Interviewer: The target is a thioredoxin family protein from Phyllobacteriaceae: MVTRVSRRELLKRSGAFAACALALPCGATASDVAPPPLVAVAEPVEAPAIDLADIEGNMHATADYRGKVVVVSFWAAWCAPCRRELPSLARLKRNLPFDRFAILAINLGDGPDRIRDFLSRIDHEGLVIVGDERTVLAKPWNVYGLPVSYAVDPAGQIRFSALGALEWDAATVRDQLFSLAV

The starting nanobody, numbered sequentially, is: QVQLQESGGGLVQAGGSLRLSCAASGRTFSFYMMGWFRKAPGKEREFVAAILPEDGSTYYADSVKGRFAFSRDNAKNTVYLQMNSLKPEDTAVYYCVALLFGSPDNLGADYFDYWGQGTQVTVSS

Backbone model:
């Protein structure tokens, strides 16, 4: 809930209007800068444990991903913004080096048949789809709305978060994720 | 943390109507699946109805389908169960329930993390 500063606060900082605009257009004020799609967390913390099966029955544990940048993305079948963003996550996955990056798409609350029915209507190629039918990950991961995603560094620390849907295959997102890879 | 408070229970003649309300405290109400269970003397808790997160779909037990209507008002953090054509066998304590990110795959009583204290509904013959 970083509310943007008031208009009056911006005007005070732009009180040197004439000095700012003498040689250049005043289009480079702070109000024109788009926020980054992934938000850096103030205090990196150890990512909560994951120990769940994907929809194909393969187990996924947090320790399996040390050494990789991991995007952990939470979704549900009823979530319309989740439906819109998942194809971009799939495109991102296909464009990332598999040996340094992983994406876990964690479904909260749906059973396997509902998950498969949902996925049959969208591009999800390459995504690991983990089922959390009992929603056990929601509280440890501080998931209280959807979609929400976290970027975990190779040491297992949460470094970025995203509240709400993204275009995951955008260059700015990829640049932020690559900044975590060593 | 969610606290749930039911209201609107009472005594009503068979064939009558009653509207139950459940007010929820806390943020992110729109992401909770809300539901109703009921417990009659000598019986196990029984699923009555559920409504998916946001303004999602509703689900009903066969015994109440067509007679009960479940709705949510996310701006007021409140759900309503309109109960029409009430029968003596609808007599029970009705419990409001909630599960964050619930789905129709989570309608068993053991899935729900939050339970209200219950409101008595009595239908006289």
């Amino acid at each position: 809930m970083v509310t943007r500063v008031s208009r009056r606060e911006l005007l005070k900082r732009s009180g040197a209007f004439a000095a700012c605009a003498l040689a250049l257009p005043c289009g480079a004020t702070a109000s024109d800068v788009a926020p980054p799609p992934l938000v850096a967390v103030a205090e990196p913390v150890e990512a909560p444990a994951i120990d769940l099966a994907d929809i194909e029955g393969n187990m996924h544990a947090t320790a399996d991903y040390r050494g990789k940048v991991v995007v952990v993305s939470f979704w549900a079948a009823w979530c319309a913004p989740c439906r819109r963003e998942l194809p971009s996550l799939a495109r991102l996955k296909r464009n990332l080096p598999f040996d340094r990056f992983a994406i876990l798409a964690i479904n909260l609350g749906d059973g396997p048949d509902r998950i498969r029915d949902f996925l049959s209507r969208i591009d999800h190629e390459g995504l690991v789809i983990v089922g959390d039918e009992r929603t056990v990950l929601a509280k440890p991961w501080n998931v209280y709305g959807l979609p929400v995603s976290y970027a975990v560094d190779p040491a297992g620390q949460i470094r970025f978060s995203a509240l709400g849907a993204l275009e995951w295959d955008a260059a700015t997102v990829r640049d932020q994720l690559f900044s975590l890879a060593v | 943390q969610v606290q749930l408070q039911e209201s609107g229970g009472g005594l009503v003649q068979a064939g009558g109507s009653l509207r139950l309300s459940c007010a929820a405290s806390g943020r992110t109400f729109s992401f909770y699946m809300m539901g109703w269970f009921r417990k009659a003397p000598g019986k196990e808790r029984e699923f009555v109805a559920a409504i998916l997160p946001e303004d999602g779909s509703t689900y009903y037990a066969d015994s109440v389908k067509g007679r009960f209507a479940f709705s949510r008002d996310n701006a007021k953090n409140t759900v309503y169960l309109q109960m029409n054509s009430l029968k003596p066998e609808d007599t029970a304590v009705y419990y409001c329930v909630a599960l964050l990110f619930g789905s129709p795959d989570n309608l068993g009583a053991d899935y729900f993390d939050y339970w209200g204290q219950g409101t008595q509904v009595t239908v006289s013959s």

All structures and outcomes here are computed, not measured.

With the binder substitutions Phe31→His and Ser103→Arg, is binding tightened or loosened?

Designer: Greatly loosened, the prediction says. Phe31 in CDR1 rests against the target's Trp78 and Gly145, while Ser103 in CDR3 hydrogen-bonds to its Gly109 backbone. Arginine may be too long there, but the variant has no reliable pose to inspect.

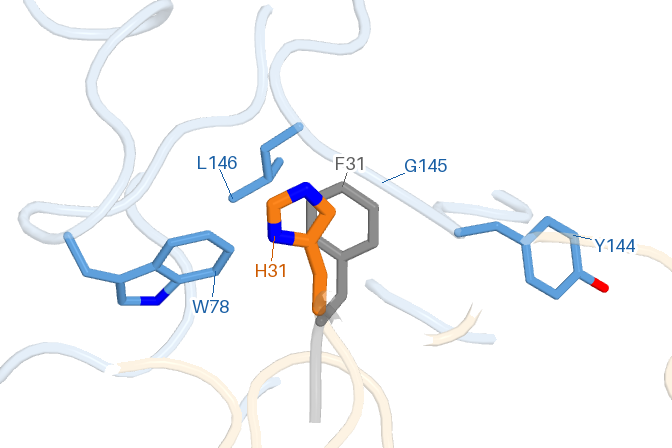
Phe31→His near target Trp78 and Tyr144, with the old side chain gray, the new orange and target residues blue. The close-ups each come from a single predicted structure, whose polar contacts are dashed; the text follows the consensus of the predictions, so the two can differ.

Interviewer: How does Leu100→Phe with Ser103→Gly and Pro104→Ala rank against the reference, the best design so far?

Designer: The reference is predicted to bind far more strongly. Its Leu100 lies against target Tyr144, and Pro104 against target Arg114. The variant's placement is uncertain; losing both serine's hydroxyl and proline's rigidity could unsettle CDR3.

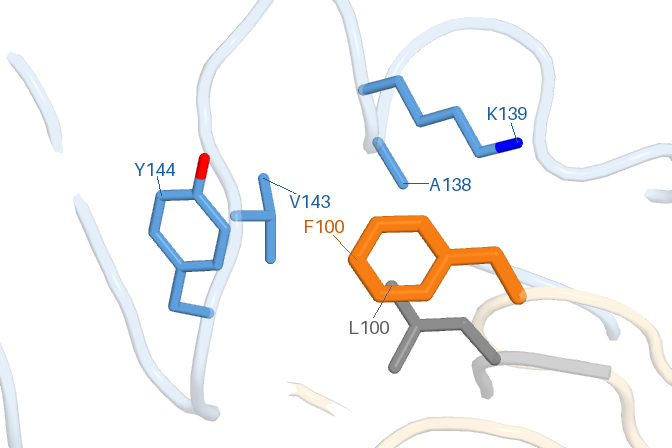
Leu100→Phe near target Val143 and Tyr144.

Interviewer: Does Leu99→Tyr with Asp105→Pro help or hurt?

Designer: It hurts badly in the model, leaving no convincing complex. Leu99 only grazes target Thr135, but Asp105 forms a salt bridge with target Arg114 and hydrogen-bonds to the target's Gly111 backbone. Proline's uncharged ring can replace neither.

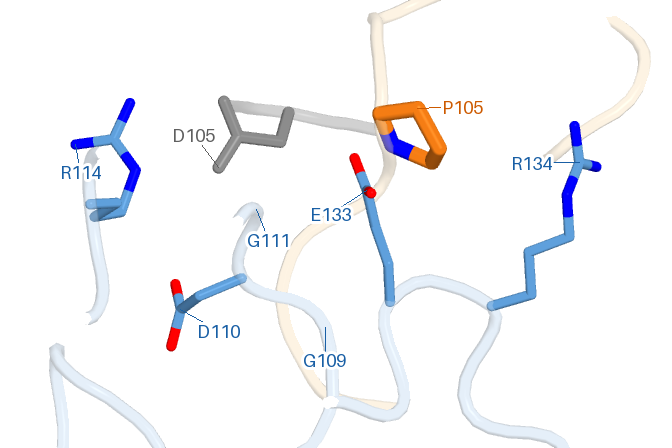
Asp105→Pro, overlaid on the earlier pose, near target Gly111 and Arg114.

Interviewer: Do Leu99→Trp and Phe101→Pro tighten or loosen binding?

Designer: They loosen it sharply, by the look of the prediction, which finds no dependable pose. Phe101 nestles among the target's Trp78, Leu108, Ala138 and Val143 through Leu146. Proline probably cannot fill that largely hydrophobic pocket, though tryptophan's bulk could also contribute.

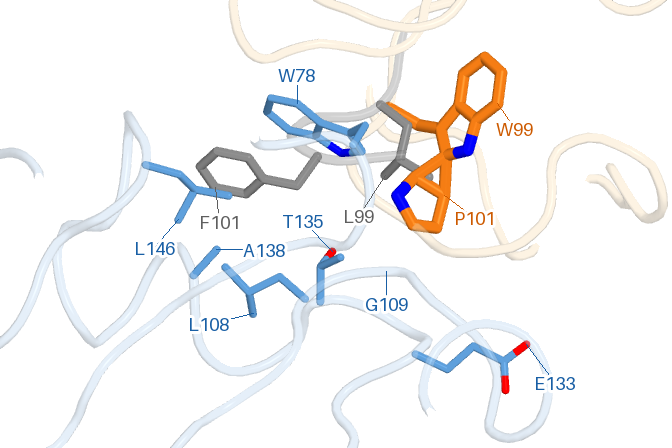
Phe101→Pro and Leu99→Trp, overlaid on the earlier pose, near target Trp78, Leu108 and Thr135.

Interviewer: Rank Thr28→Gly, Phe31→Ser and Tyr111→Arg against the reference.

Designer: The variant is predicted to bind more strongly and becomes the reference. Gly28 gives up most of threonine's contact with target Tyr144, but Ser31 hydrogen-bonds to that residue's backbone. Binder Arg27 now lies against Tyr144 and hydrogen-bonds to target Asn142, so smaller side chains may let CDR1 settle differently. Arg111 keeps tyrosine's packing against target Arg134 despite their like charges, while binder Asn106 loses its bond to target Gly109.

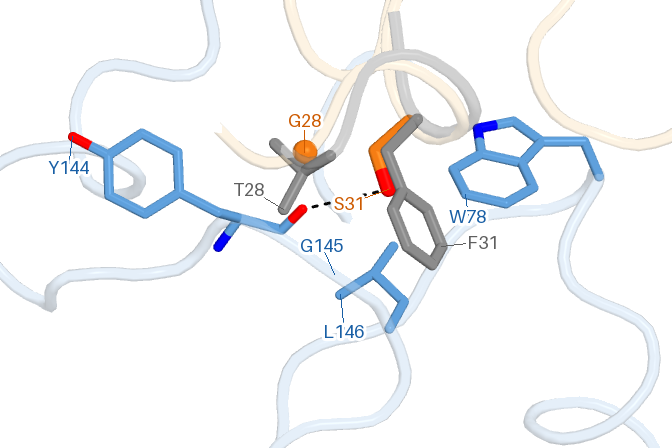
Phe31→Ser and Thr28→Gly near target Trp78 and Tyr144.

Interviewer: How would you rate Asp105→Lys with Asn106→Asp?

Designer: Very harmful, as modelled, with no trustworthy pose. Lysine would turn the salt bridge with target Arg114 into repulsion. Asn106 only brushes target Gly109 and Glu133, and aspartate would bring negative charge near that glutamate.

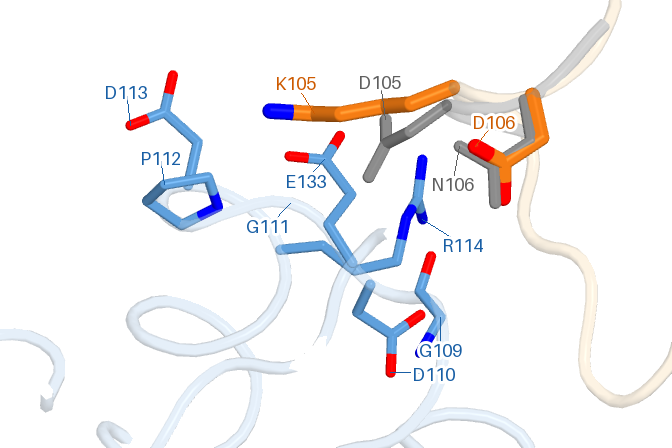
Asp105→Lys and Asn106→Asp, overlaid on the earlier pose, near target Arg114 and Glu133.

Interviewer: Is binding tighter or looser with Phe101→Tyr, Ser103→Ala and Arg111→Glu?

Designer: Much looser, computationally, and the placement is unresolved. Tyrosine adds a hydroxyl in the hydrophobic pocket, and alanine removes the one that can bond to target Gly109. Glutamate might complement target Arg134, but any benefit is hidden in this combination.

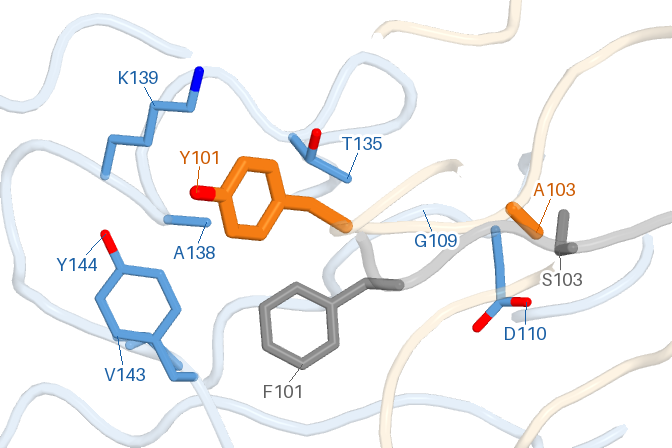
Phe101→Tyr and Ser103→Ala, overlaid on the earlier pose, near target Gly109, Ala138 and Val143.

Interviewer: Which binds more strongly, the reference or Ser31→Tyr with Gly102→Val?

Designer: The reference, by a wide predicted margin; the variant finds no settled position. Tyrosine replaces the serine bonded to target Tyr144, and valine adds a branched side chain where glycine skims target Trp78. Crowding or lost loop flexibility could be responsible.

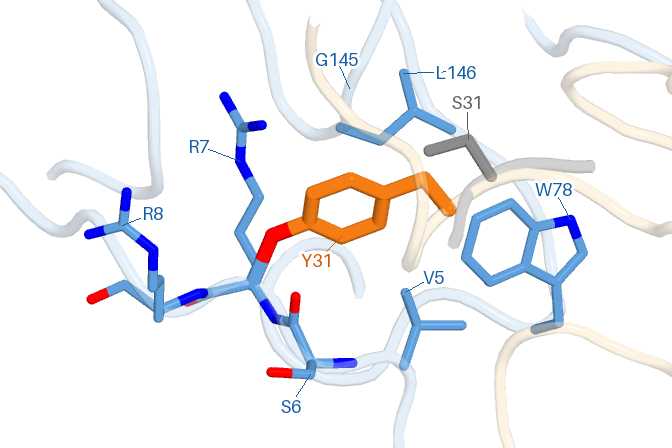
Ser31→Tyr near target Arg7, Trp78 and Gly145.

Interviewer: Do Ser31→Ala, Glu54→Asn and Asn106→Arg help or hurt?

Designer: They are predicted to hurt. Ala31 loses the hydrogen bond to target Tyr144, while Asn54 in CDR2 still leans on target Trp78. Arg106 brings positive charge near target Arg134, a plausible penalty. Binder Phe101 also loses contact with target Gly145, and Ser103 its bond to target Gly109.

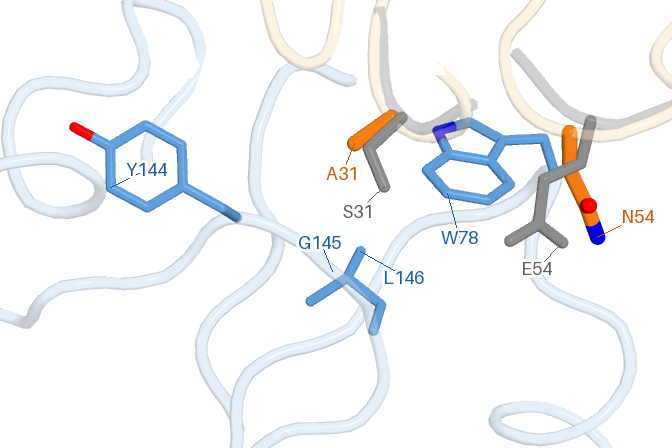
Ser31→Ala and Glu54→Asn near target Trp78 and Tyr144.

Interviewer: Do the binder's Ser31→Ala, Leu99→Lys and Asp110→Glu tighten or loosen binding?

Designer: They tighten it in the model, giving a new reference. Ala31 again forfeits serine's bond, so that bond seems dispensable. Lys99 hydrogen-bonds to target Thr135, where leucine had no lasting contact; its slender, polar-tipped chain may suit this spot better than the aromatics tried. Binder position 110 makes no stable contact either way. Binder Ser103 switches its bond from target Gly109 to target Asp110, and Asp105 now packs against target Arg114.

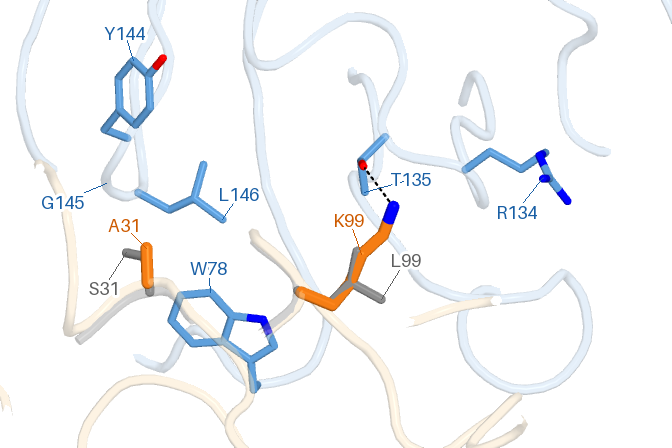
Ser31→Ala and Leu99→Lys near target Thr135 and Tyr144.

Interviewer: Where does Ala31→His with Phe101→Ile and Ser103→His rank?

Designer: Far below the reference in predicted binding, without a credible pose. Isoleucine is hydrophobic but lacks the flat ring that spans the pocket. The histidines add bulk where alanine grazes target Tyr144 and serine bonds to target Asp110. Any of these could matter.

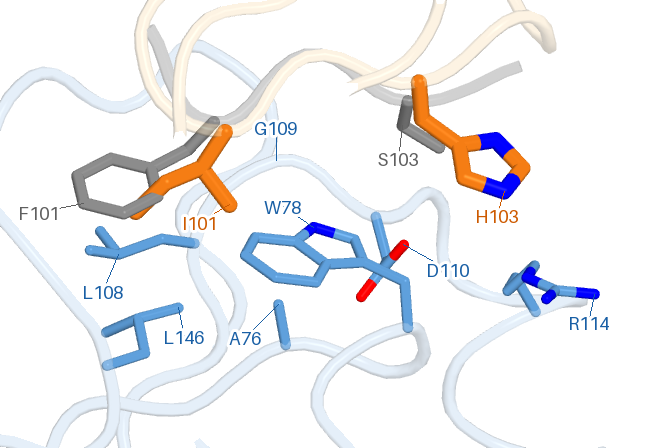
Phe101→Ile and Ser103→His near target Trp78, Leu108 and Asp110.

Interviewer: What is your rating of Asp55→Glu with Asn106→Tyr?

Designer: The pair helps predicted binding and is carried forward. Position 55 in CDR2 makes no lasting contact before or after. Tyr106 reaches where asparagine no longer did, lying against target Gly111 and Glu133 and hydrogen-bonding to the latter, which makes it the likelier contributor. Binder Lys99 and Tyr114 gain bonds to the target's Arg134 backbone and Lys139, respectively, and binder Asp105 is no longer close to the like-charged Glu133.

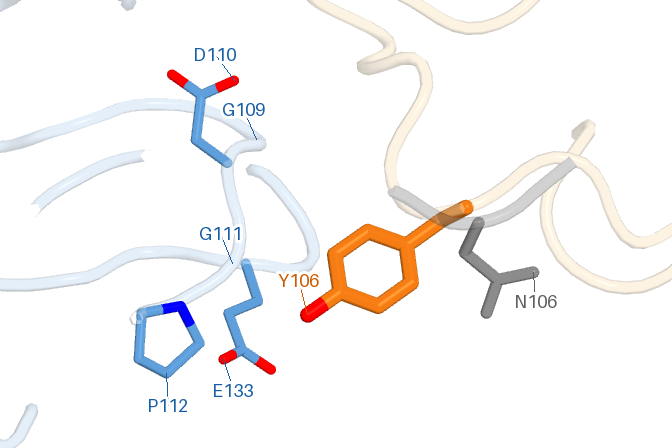
Asn106→Tyr near target Gly111 and Glu133.

Interviewer: With Pro104→Arg, Asp105→Glu and Tyr106→Pro, is binding tightened or loosened?

Designer: Severely loosened, it seems from the model, and no pose is well supported. Arginine would face target Arg114 with a like charge. Glutamate keeps the salt bridge's charge but changes its reach, and proline removes the ring lying against target Glu133.

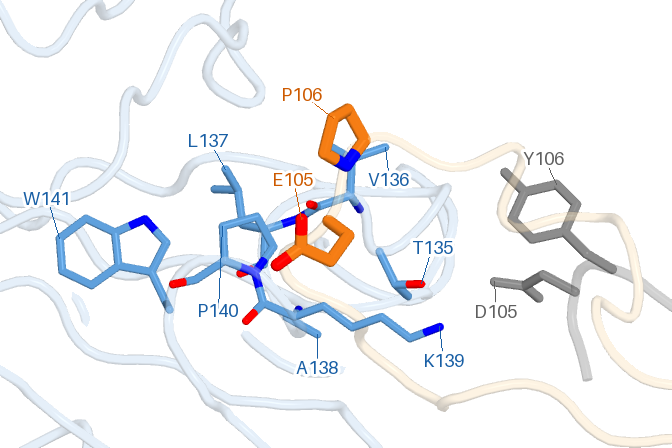
Tyr106→Pro and Asp105→Glu, overlaid on the earlier pose, with target Thr135, Ala138 and Lys139.

Interviewer: Rank Arg27→Thr, Pro53→Phe and Arg111→Asp against the reference.

Designer: The reference is expected to bind much more strongly; the variant's position is doubtful. Threonine probably lacks arginine's reach to target Asn142, and phenylalanine may crowd target Trp78, which Pro53 touches. Arg111 here packs against target Arg134 and bonds to the target's Glu133 backbone, so its length and hydrogen bonding may outweigh charge matching.

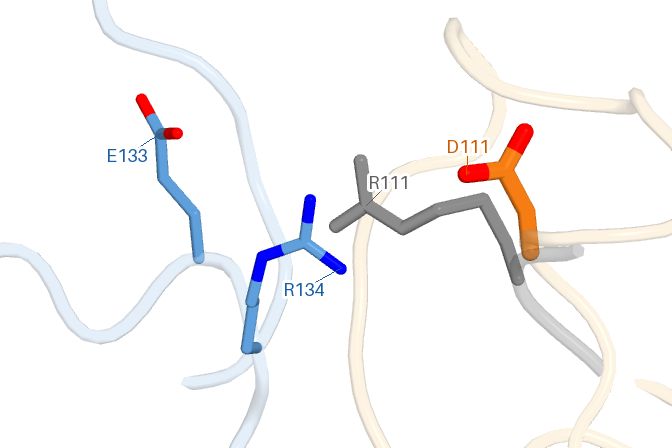
Arg111→Asp, overlaid on the earlier pose, near target Glu133 and Arg134.

Interviewer: Do Leu100→Ile, Gly102→Tyr and Tyr106→Phe help or hurt?

Designer: They hurt greatly in the prediction, which cannot place the variant reliably. Leu100 contacts target Tyr144 and bonds through its backbone to target Thr135; isoleucine's branching could disturb that. Tyrosine adds bulk beside target Trp78, and phenylalanine lacks a hydroxyl to offer target Glu133.

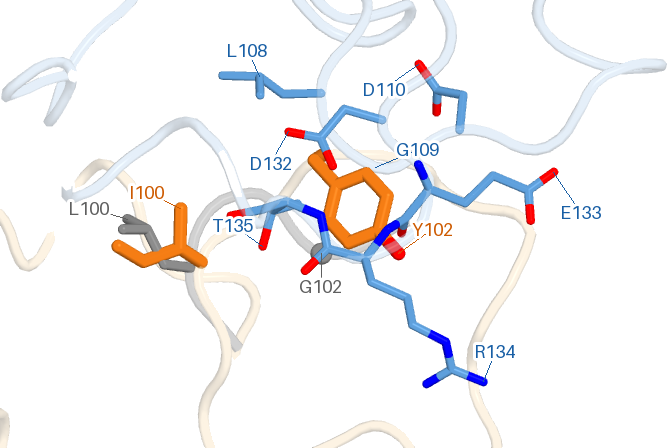
Leu100→Ile and Gly102→Tyr, overlaid on the earlier pose, near target Leu108, Glu133 and Thr135.

Interviewer: Which design is best overall?

Designer: The one carrying Thr28→Gly, Phe31→Ala, Asp55→Glu, Leu99→Lys, Asn106→Tyr, Asp110→Glu and Tyr111→Arg. It has a confidently modelled interface and is predicted to bind far better than the start: QVQLQESGGGLVQAGGSLRLSCAASGRGFSAYMMGWFRKAPGKEREFVAAILPEEGSTYYADSVKGRFAFSRDNAKNTVYLQMNSLKPEDTAVYYCVAKLFGSPDYLGAERFDYWGQGTQVTVSS

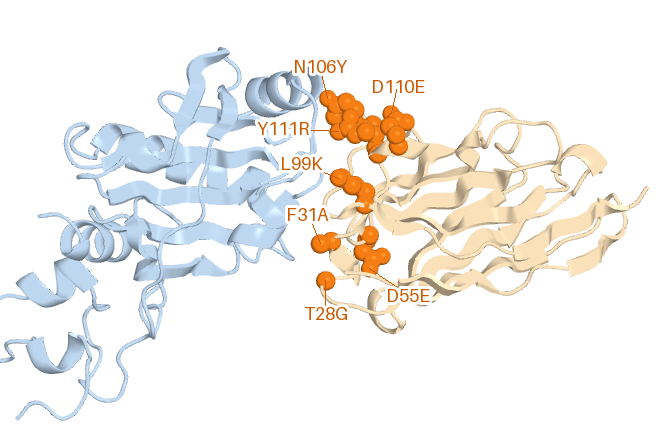
The final complex, target pale blue and binder pale orange, with side chains that differ from the start as orange spheres.

Interviewer: What does this target want from a binder?

Designer: The predictions favor a CDR3 with Phe101 in the pocket lined by target Trp78, Leu108 and Leu146, flanked by Leu100 and a flexible Gly102. They favor a small hydroxyl at 103 for target Asp110, then Pro104 and an acidic Asp105 against target Arg114. Long hydrogen-bonding side chains, the binder's Lys99, Tyr106 and Arg111, suit the target's Glu133 to Thr135 loop. Small residues at 28 and 31 accompany Arg27's contacts with target Asn142 and Tyr144, while binder Pro53 and Glu54 rest against Trp78.

They disfavor replacing Phe101, Ser103 or Asp105, adding bulk at 102, aromatics at 99, acids at 111, and positive charge at 104 to 106. Every trial combines substitutions, so each of these preferences remains an inference.